The target is an archaeal protein containing the N-terminal domain of a PadR transcription regulator.

Target sequence: MATPLKNQHEPNMIENANQVQSQIIRGLRYFIVLNILKTQPIHGYGIITIIRKNFGIYLGPSSVYPLLNDLENWKYLDSTWETQSYHPKRIYKLTSQGQNLLSYLECSFGPMLMGTGTTGTTPPTVKE

Starting nanobody, numbered sequentially along the chain: EVQLVESGGGLVQAGGSLRLSCVASGITIKYHDMAWYRQPPGNERDWVATIAGKSTAYADSVKGRFTVSRDNAKNTLYLQMNSLEPEDTATYYCWDGMEDIWGQGTLVTVSS

Predicted complex (target, then binder):
Amino acid sequence: MATPLKNQHEPNMIENANQVQSQIIRGLRYFIVLNILKTQPIHGYGIITIIRKNFGIYLGPSSVYPLLNDLENWKYLDSTWETQSYHPKRIYKLTSQGQNLLSYLECSFGPMLMGTGTTGTTPPTVKE
Amino acid sequence: EVQLVESGGGLVQAGGSLRLSCVASGITIKYHDMAWYRQPPGNERDWVATIAGKSTAYADSVKGRFTVSRDNAKNTLYLQMNSLEPEDTATYYCWDGMEDIWGQGTLVTVSS
């Protein structure tokens, strides 16, 4: 056993990395939903599907729908009913306020991801 | 196993009211997109009402007469049907849009 087996892959290394990634994604769930809606309006189940497809985690209806309700109550989203299909759906879209929030968050996160920048100075003034 | 079981159908006079229930098992319906459909005798299944989050939508033929709601503690979807008309006669089905499953249906007959 002269060859140090340190060059062997640890049995749980991939699982540990997946757990770290999952926790980060769950912590960023509002930001992720805003980004999804930046590209197109979509219904709530479509958002859940995109998260699973793009990030490999499942945020179910019990996680996503309260978040959509919060964002709509805060005026960052609007919703309308689409009734042209066999299964009518509630479609969410960003408001201009939601686009502004997303831009602010992008400016805040960019420097943090680079590891060298000054993170956002003063966030937008918010009453209440 | 996921199941939806409808109940509350029956014979009712025109102008009357019924409340249909759809009890779910194997899933928690609280945030599911859920709907009611109906199939009149000899016809295709038509959309009646949908609930998604806290919002609802209705087919034009039932607006103002029918109300969809749910009781999360009982894991049950409801359809309150008022001012029933003979053309409301149909088998009514509960649908879960996330699992894409249907109940077995409950028959509503509205006599003139």

All structures and binding effects described here were predicted, and none was measured.

The first variant, G97Y, replaced a CDR3 glycine that had no steady contact with the target. Carrying G97Y, the nanobody was predicted to be a weaker binder than the starting design. No reliable complex emerged, though the loop may have needed glycine's flexibility. The starting sequence remained the working design.

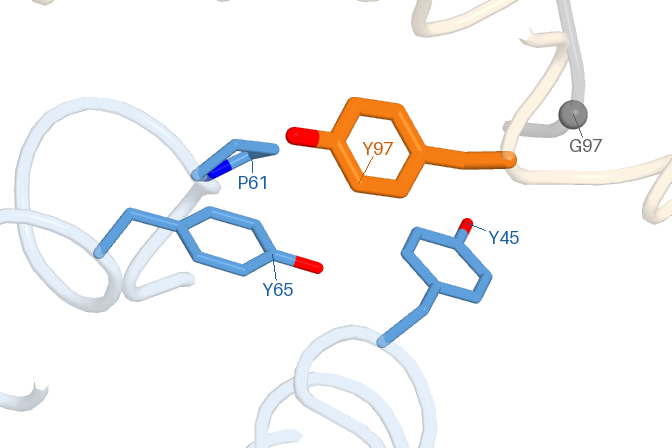
G97Y near target Y45, P61 and Y65, with the old side chain in gray, the new one in orange and target residues in blue. Throughout, dashed lines are the polar contacts of just the one model drawn; the description keeps to bonds found in a majority of the models.

Y31F removed the hydroxyl from a CDR1 tyrosine that lay against the target's helical P61, S62, Y65 and P66. As a result, predicted affinity decreased. The binding mode became uncertain, and the mutation was dropped. A polar group may have suited this site, although the tyrosine had shown no hydrogen bond to the target.

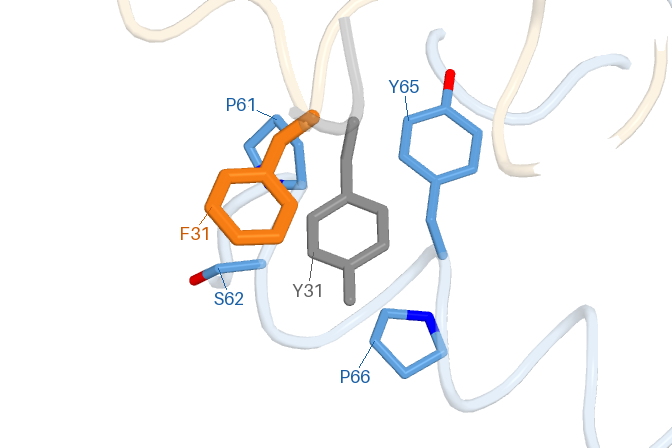
Y31F with target P61, S62, Y65 and P66.

H32M changed the neighboring CDR1 histidine, which rested on target P61. In the presence of H32M, modelled binding appeared diminished. The complex was poorly defined, perhaps because a flexible chain supported the loop less well than a ring. Histidine was retained.

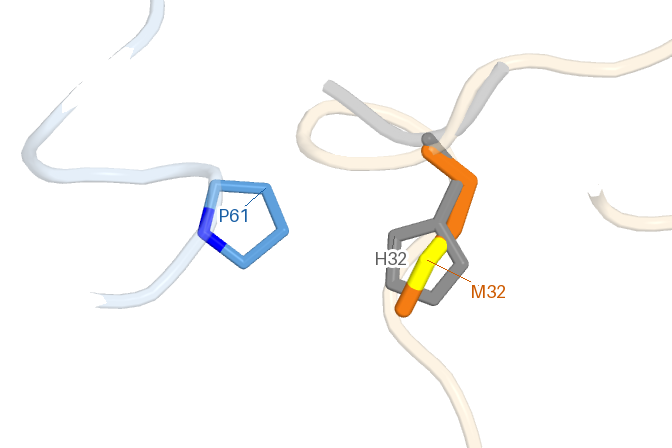
H32M, overlaid on the working design's pose, with target P61.

A57W enlarged a CDR2 alanine that touched W81, on a strand of the target. Our model suggested that A57W hindered recognition. It gave no dependable arrangement, and the mutation was discarded. Where a methyl group already reached the target, an indole may have found too little room.

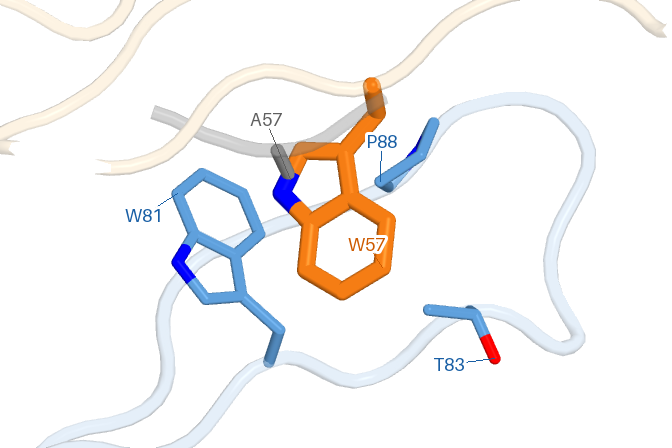
A57W with target W81, T83 and P88.

S55D put a negative charge on a CDR2 serine that hydrogen-bonded to target W81 and lay against both W81 and R90. With S55D, the predicted association seemed to deteriorate. Aspartate can pair with arginine, but no credible complex formed to show such a pairing, and serine stayed.

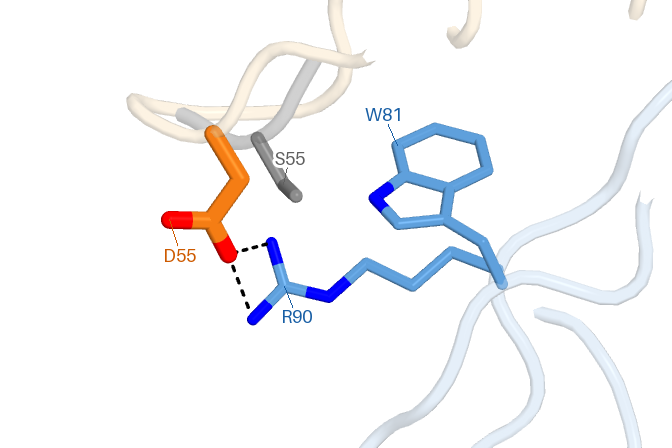
S55D with target W81 and R90.

S55N placed a neutral amide at the same site beside target W81 and R90. Carrying S55N, the nanobody was probably a weaker binder than the working design. Its placement was again uncertain, and it was set aside. Since both replacements lost ground, serine's small size or hydroxyl geometry plausibly mattered more than charge.

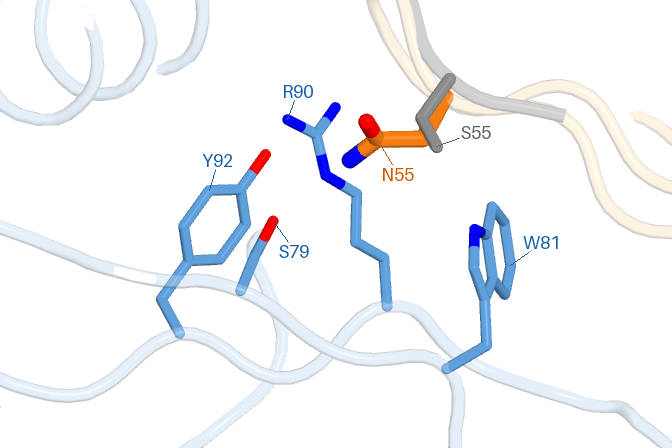
S55N, overlaid on the working design's pose, with target S79, W81, R90 and Y92.

G53V added a branched side chain to a CDR2 glycine that only grazed target Y65 and R90. As a result of G53V, computed affinity decreased, and glycine was kept. No convincing complex was found. Branching close to the backbone may have strained this version of the loop.

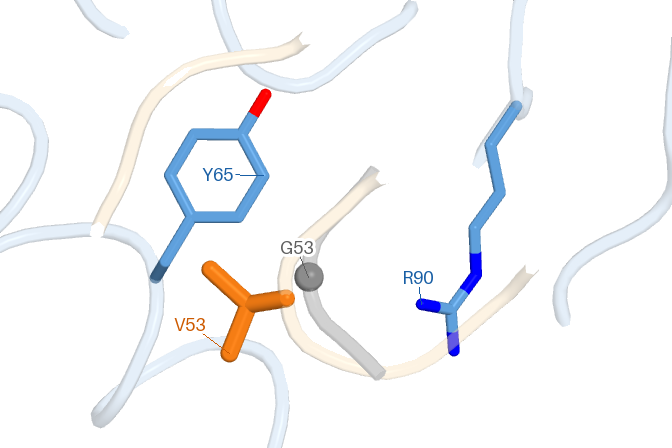
G53V, overlaid on the working design's pose, with target Y65 and R90.

D33A removed the CDR1 carboxylate that hydrogen-bonded to target Y65. In its presence, predicted binding appeared diminished. The nanobody could not be placed reliably, and the mutation was dropped. Alanine's side chain cannot accept a bond from a tyrosine hydroxyl, so a polar anchor had probably been lost.

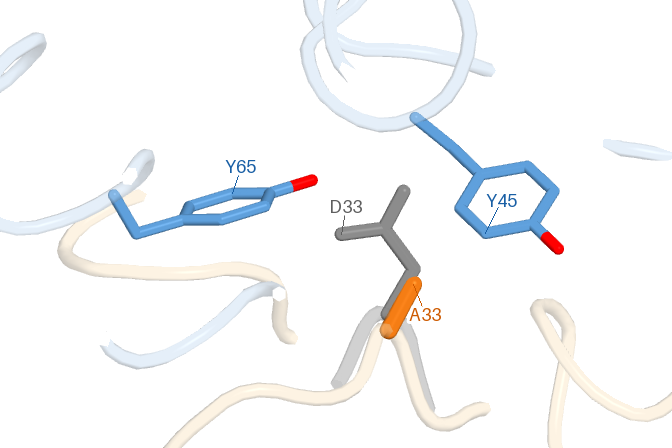
D33A, overlaid on the working design's pose, with target Y45 and Y65.

K54W and T56I were introduced together in CDR2, where the lysine had brushed target N69 and R90 and the threonine had brushed target W81. Our model suggested that the pair hindered recognition, and neither was kept. Without a well-defined complex, the loss could not be assigned to either hydrophobic replacement.

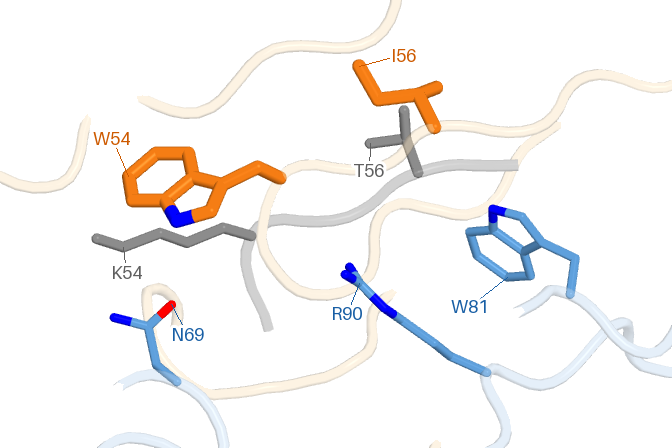
K54W and T56I with target N69, W81 and R90.

The next variant combined A57S, at the alanine touching target W81, with M98V, at a CDR3 methionine nestled against target Y45, P61 and Y65. With these mutations, the modelled association seemed to deteriorate. The pose was unreliable, and the pair was discarded. Valine may have lacked methionine's reach, or serine may have suited the tryptophan poorly.

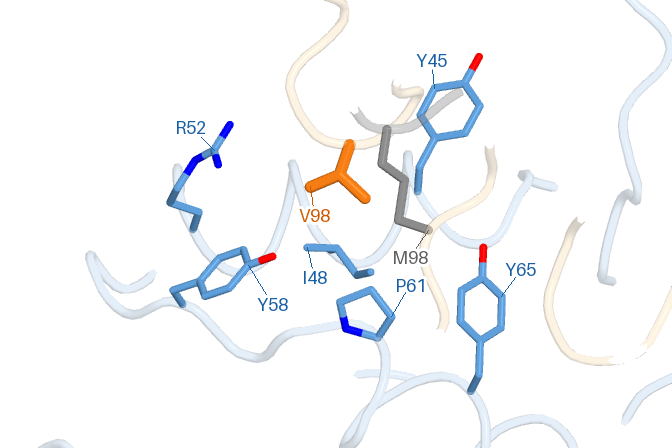
M98V with target residues including Y45, I48, P61 and Y65.

A57E was then paired with M98V, altering the same contacts with target W81 and with target Y45, P61 and Y65. Carrying both, the nanobody was probably a weaker binder, and the working design stood. Again no trustworthy complex emerged. The shared valine was a suspect, but it was never tested alone, and every variant that replaced binder A57 had also fared worse.

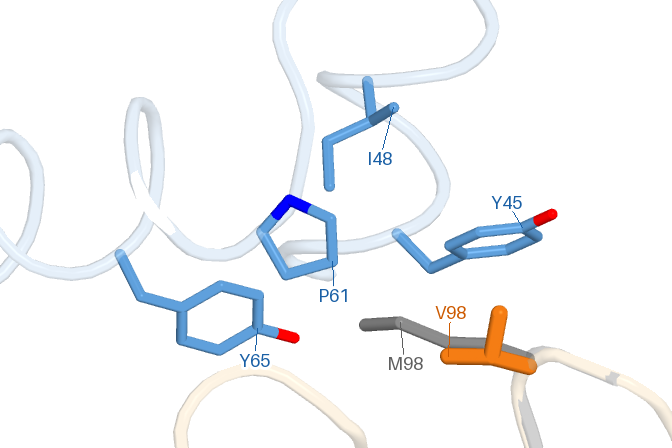
M98V, overlaid on the working design's pose, with target Y45, I48, P61 and Y65.

G53S gave a small polar side chain to the glycine that skirted target Y65 and R90. As a result, predicted affinity decreased, and the mutation was dropped. The binding mode was unresolved. As with valine, the side chain may have cost the loop flexibility without adding enough contact in return.

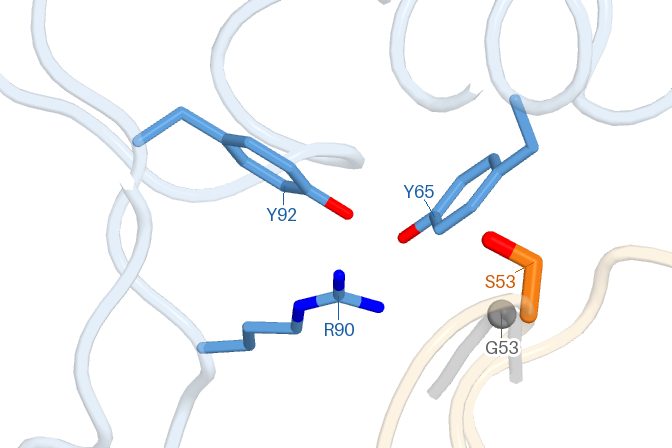
G53S, overlaid on the working design's pose, with target Y65, R90 and Y92.

K30E and A52V came next. The CDR1 lysine had no lasting target contact, while the CDR2 alanine touched target W81 and R90 and made a backbone hydrogen bond to R90. In the presence of both mutations, predicted binding appeared greatly enhanced, and this variant became the working design.

Binder V52 lost that hydrogen bond but reached target Y65 as well as W81 and R90, while binder E30 stayed clear of the target. Elsewhere, framework R45 of the nanobody gained a backbone hydrogen bond to target Y86, and binder Y31 slipped off target Y65. Valine plausibly filled space between the target's helix and strands, but the charge reversal could also have contributed, and neither mutation was tested alone.

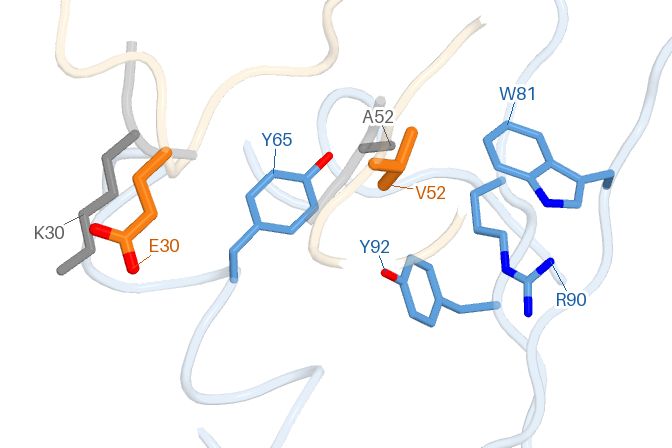
A52V and K30E with target Y65, W81, R90 and Y92.

T28S removed a methyl group from a CDR1 threonine that made no steady target contact. Our model suggested that T28S enhanced recognition, and it was carried into the working design. The serine made no steady contact either, but binder Y31 returned to target Y65. Any benefit was probably indirect, perhaps through the shape of CDR1.

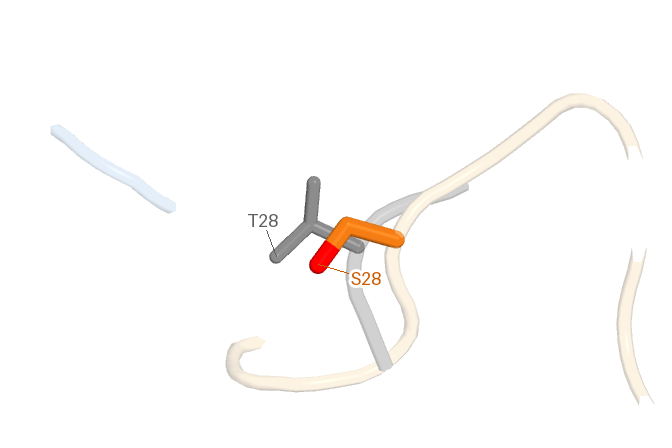
T28S, with no target residue close enough to be drawn.

G53Y placed an aromatic ring on the CDR2 glycine, which by now had no persistent target contact. With G53Y, the predicted association seemed to improve, and the mutation joined the working design. The tyrosine lay against the target's helical Y65, P66 and N69. Binder Y31 lost touch with Y65, and binder S55 lost a hydrogen bond it had acquired to target R90. A longer side chain probably reached surface that valine and serine could not, although those had been tried before the other changes to the nanobody.

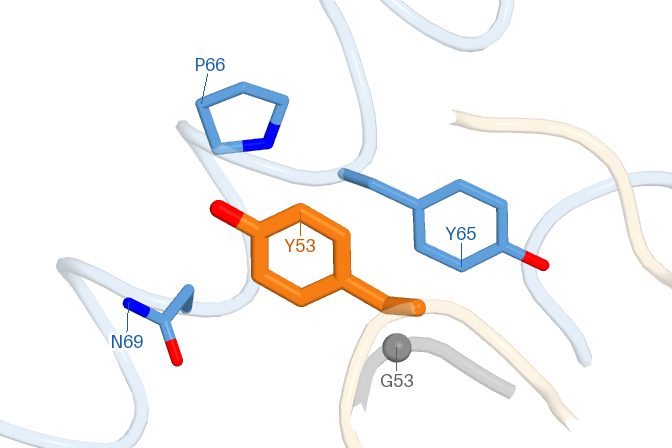
G53Y with target Y65, P66 and N69.

T56V exchanged hydroxyl for methyl in a CDR2 threonine that now made a backbone hydrogen bond to target W81. Carrying T56V, the nanobody was probably no different a binder from the working design, which was retained. Valine only skimmed W81, but binder S55 regained its bond to target R90. The loss and the gain may have offset each other.

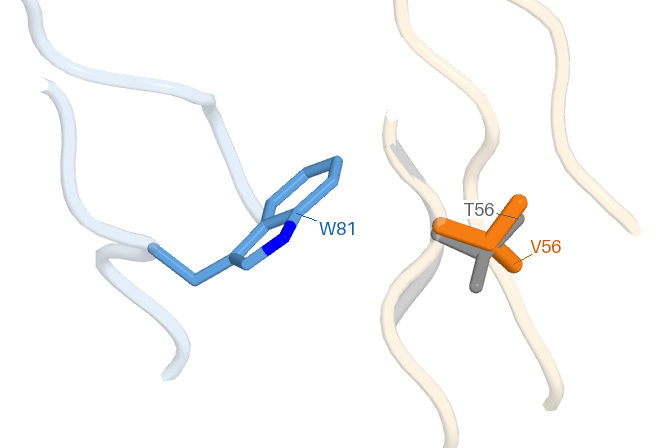
T56V with target W81.

Y31H shrank the CDR1 ring that rested on target P61, S62 and P66. After this change, computed affinity held, and tyrosine was kept. Histidine still touched P61 and S62, so the P66 contact seemed dispensable. Unlike phenylalanine, histidine preserved a polar ring, though the two were tested in different backgrounds.

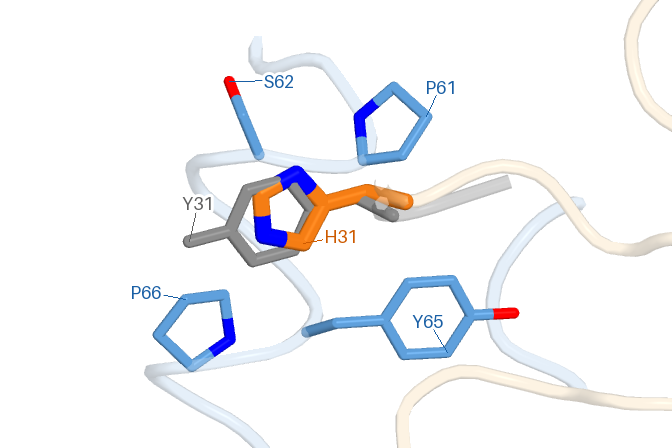
Y31H with target P61, S62, Y65 and P66.

T56R put a long, charged side chain on the threonine with the backbone bond to target W81. In the presence of T56R, modelled binding appeared unaffected, and the working design stood. That bond survived, while binder S55 lost its own hydrogen bond to W81. Together with T56V, this suggested that side-chain identity at position 56 mattered little in this background.

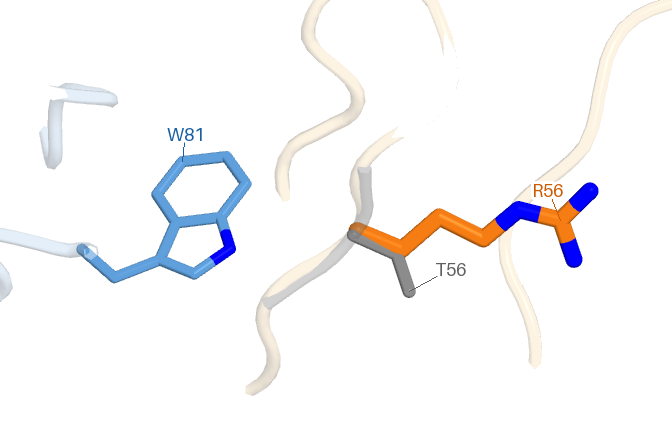
T56R with target W81.

Y53L substituted an aliphatic side chain for the tyrosine lying against target Y65, P66 and N69. Our model suggested that Y53L did not affect recognition, and tyrosine stayed. Leucine touched only Y65. Binder Y31 regained contact with Y65 and binder S55 its bond to target R90, while binder V52 lost contact with Y65. Reaching Y65 from this position may have mattered more than having an aromatic ring.

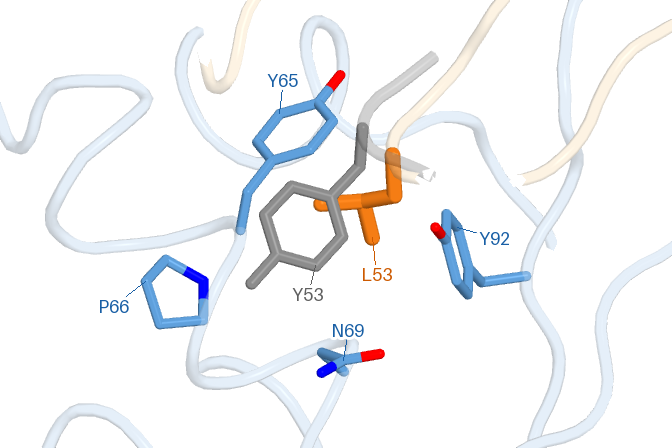
Y53L with target Y65, P66, N69 and Y92.

The best design carried T28S, K30E, A52V and G53Y. It was predicted to bind far better than the starting nanobody, with a confidently modelled interface.

Final sequence: EVQLVESGGGLVQAGGSLRLSCVASGISIEYHDMAWYRQPPGNERDWVATIVYKSTAYADSVKGRFTVSRDNAKNTLYLQMNSLEPEDTATYYCWDGMEDIWGQGTLVTVSS

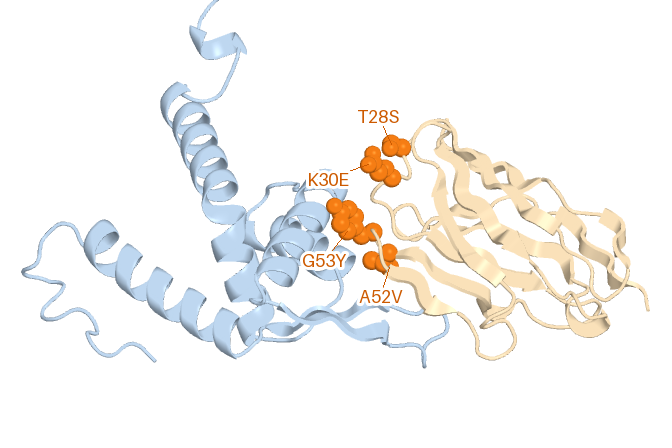
The final complex, with the target in pale blue, the nanobody in pale orange and the side chains that differ from the start as orange spheres.

The predictions favor a binder that covers the target's helices, strands and adjoining loop together. On the helical surface around target Y65, they favor a polar ring at binder position 31, a hydrogen-bonding aspartate at 33, and tyrosine or leucine at 53. Methionine at 98 reaches target Y45, P61 and Y65. Against target W81 and R90, they favor compact CDR2 side chains: T50, V52, S55 and A57, with the valine supported only in combination with E30. The target's loop, from T83 to P88, meets binder Y37, R45, W47, W95 and W102, largely aromatic residues whose importance was not tested by mutation. Away from the target, serine is preferred at binder position 28, and position 56 tolerates valine or arginine.

In the starting background, the predictions disfavor bulk at binder positions 57 and 97, aspartate or asparagine at 55, valine or serine at 53, and removal of the Y31 hydroxyl, the H32 ring or the D33 carboxylate. Shortening binder M98 and combining K54W with T56I also call for caution, though the individual mutations were never isolated.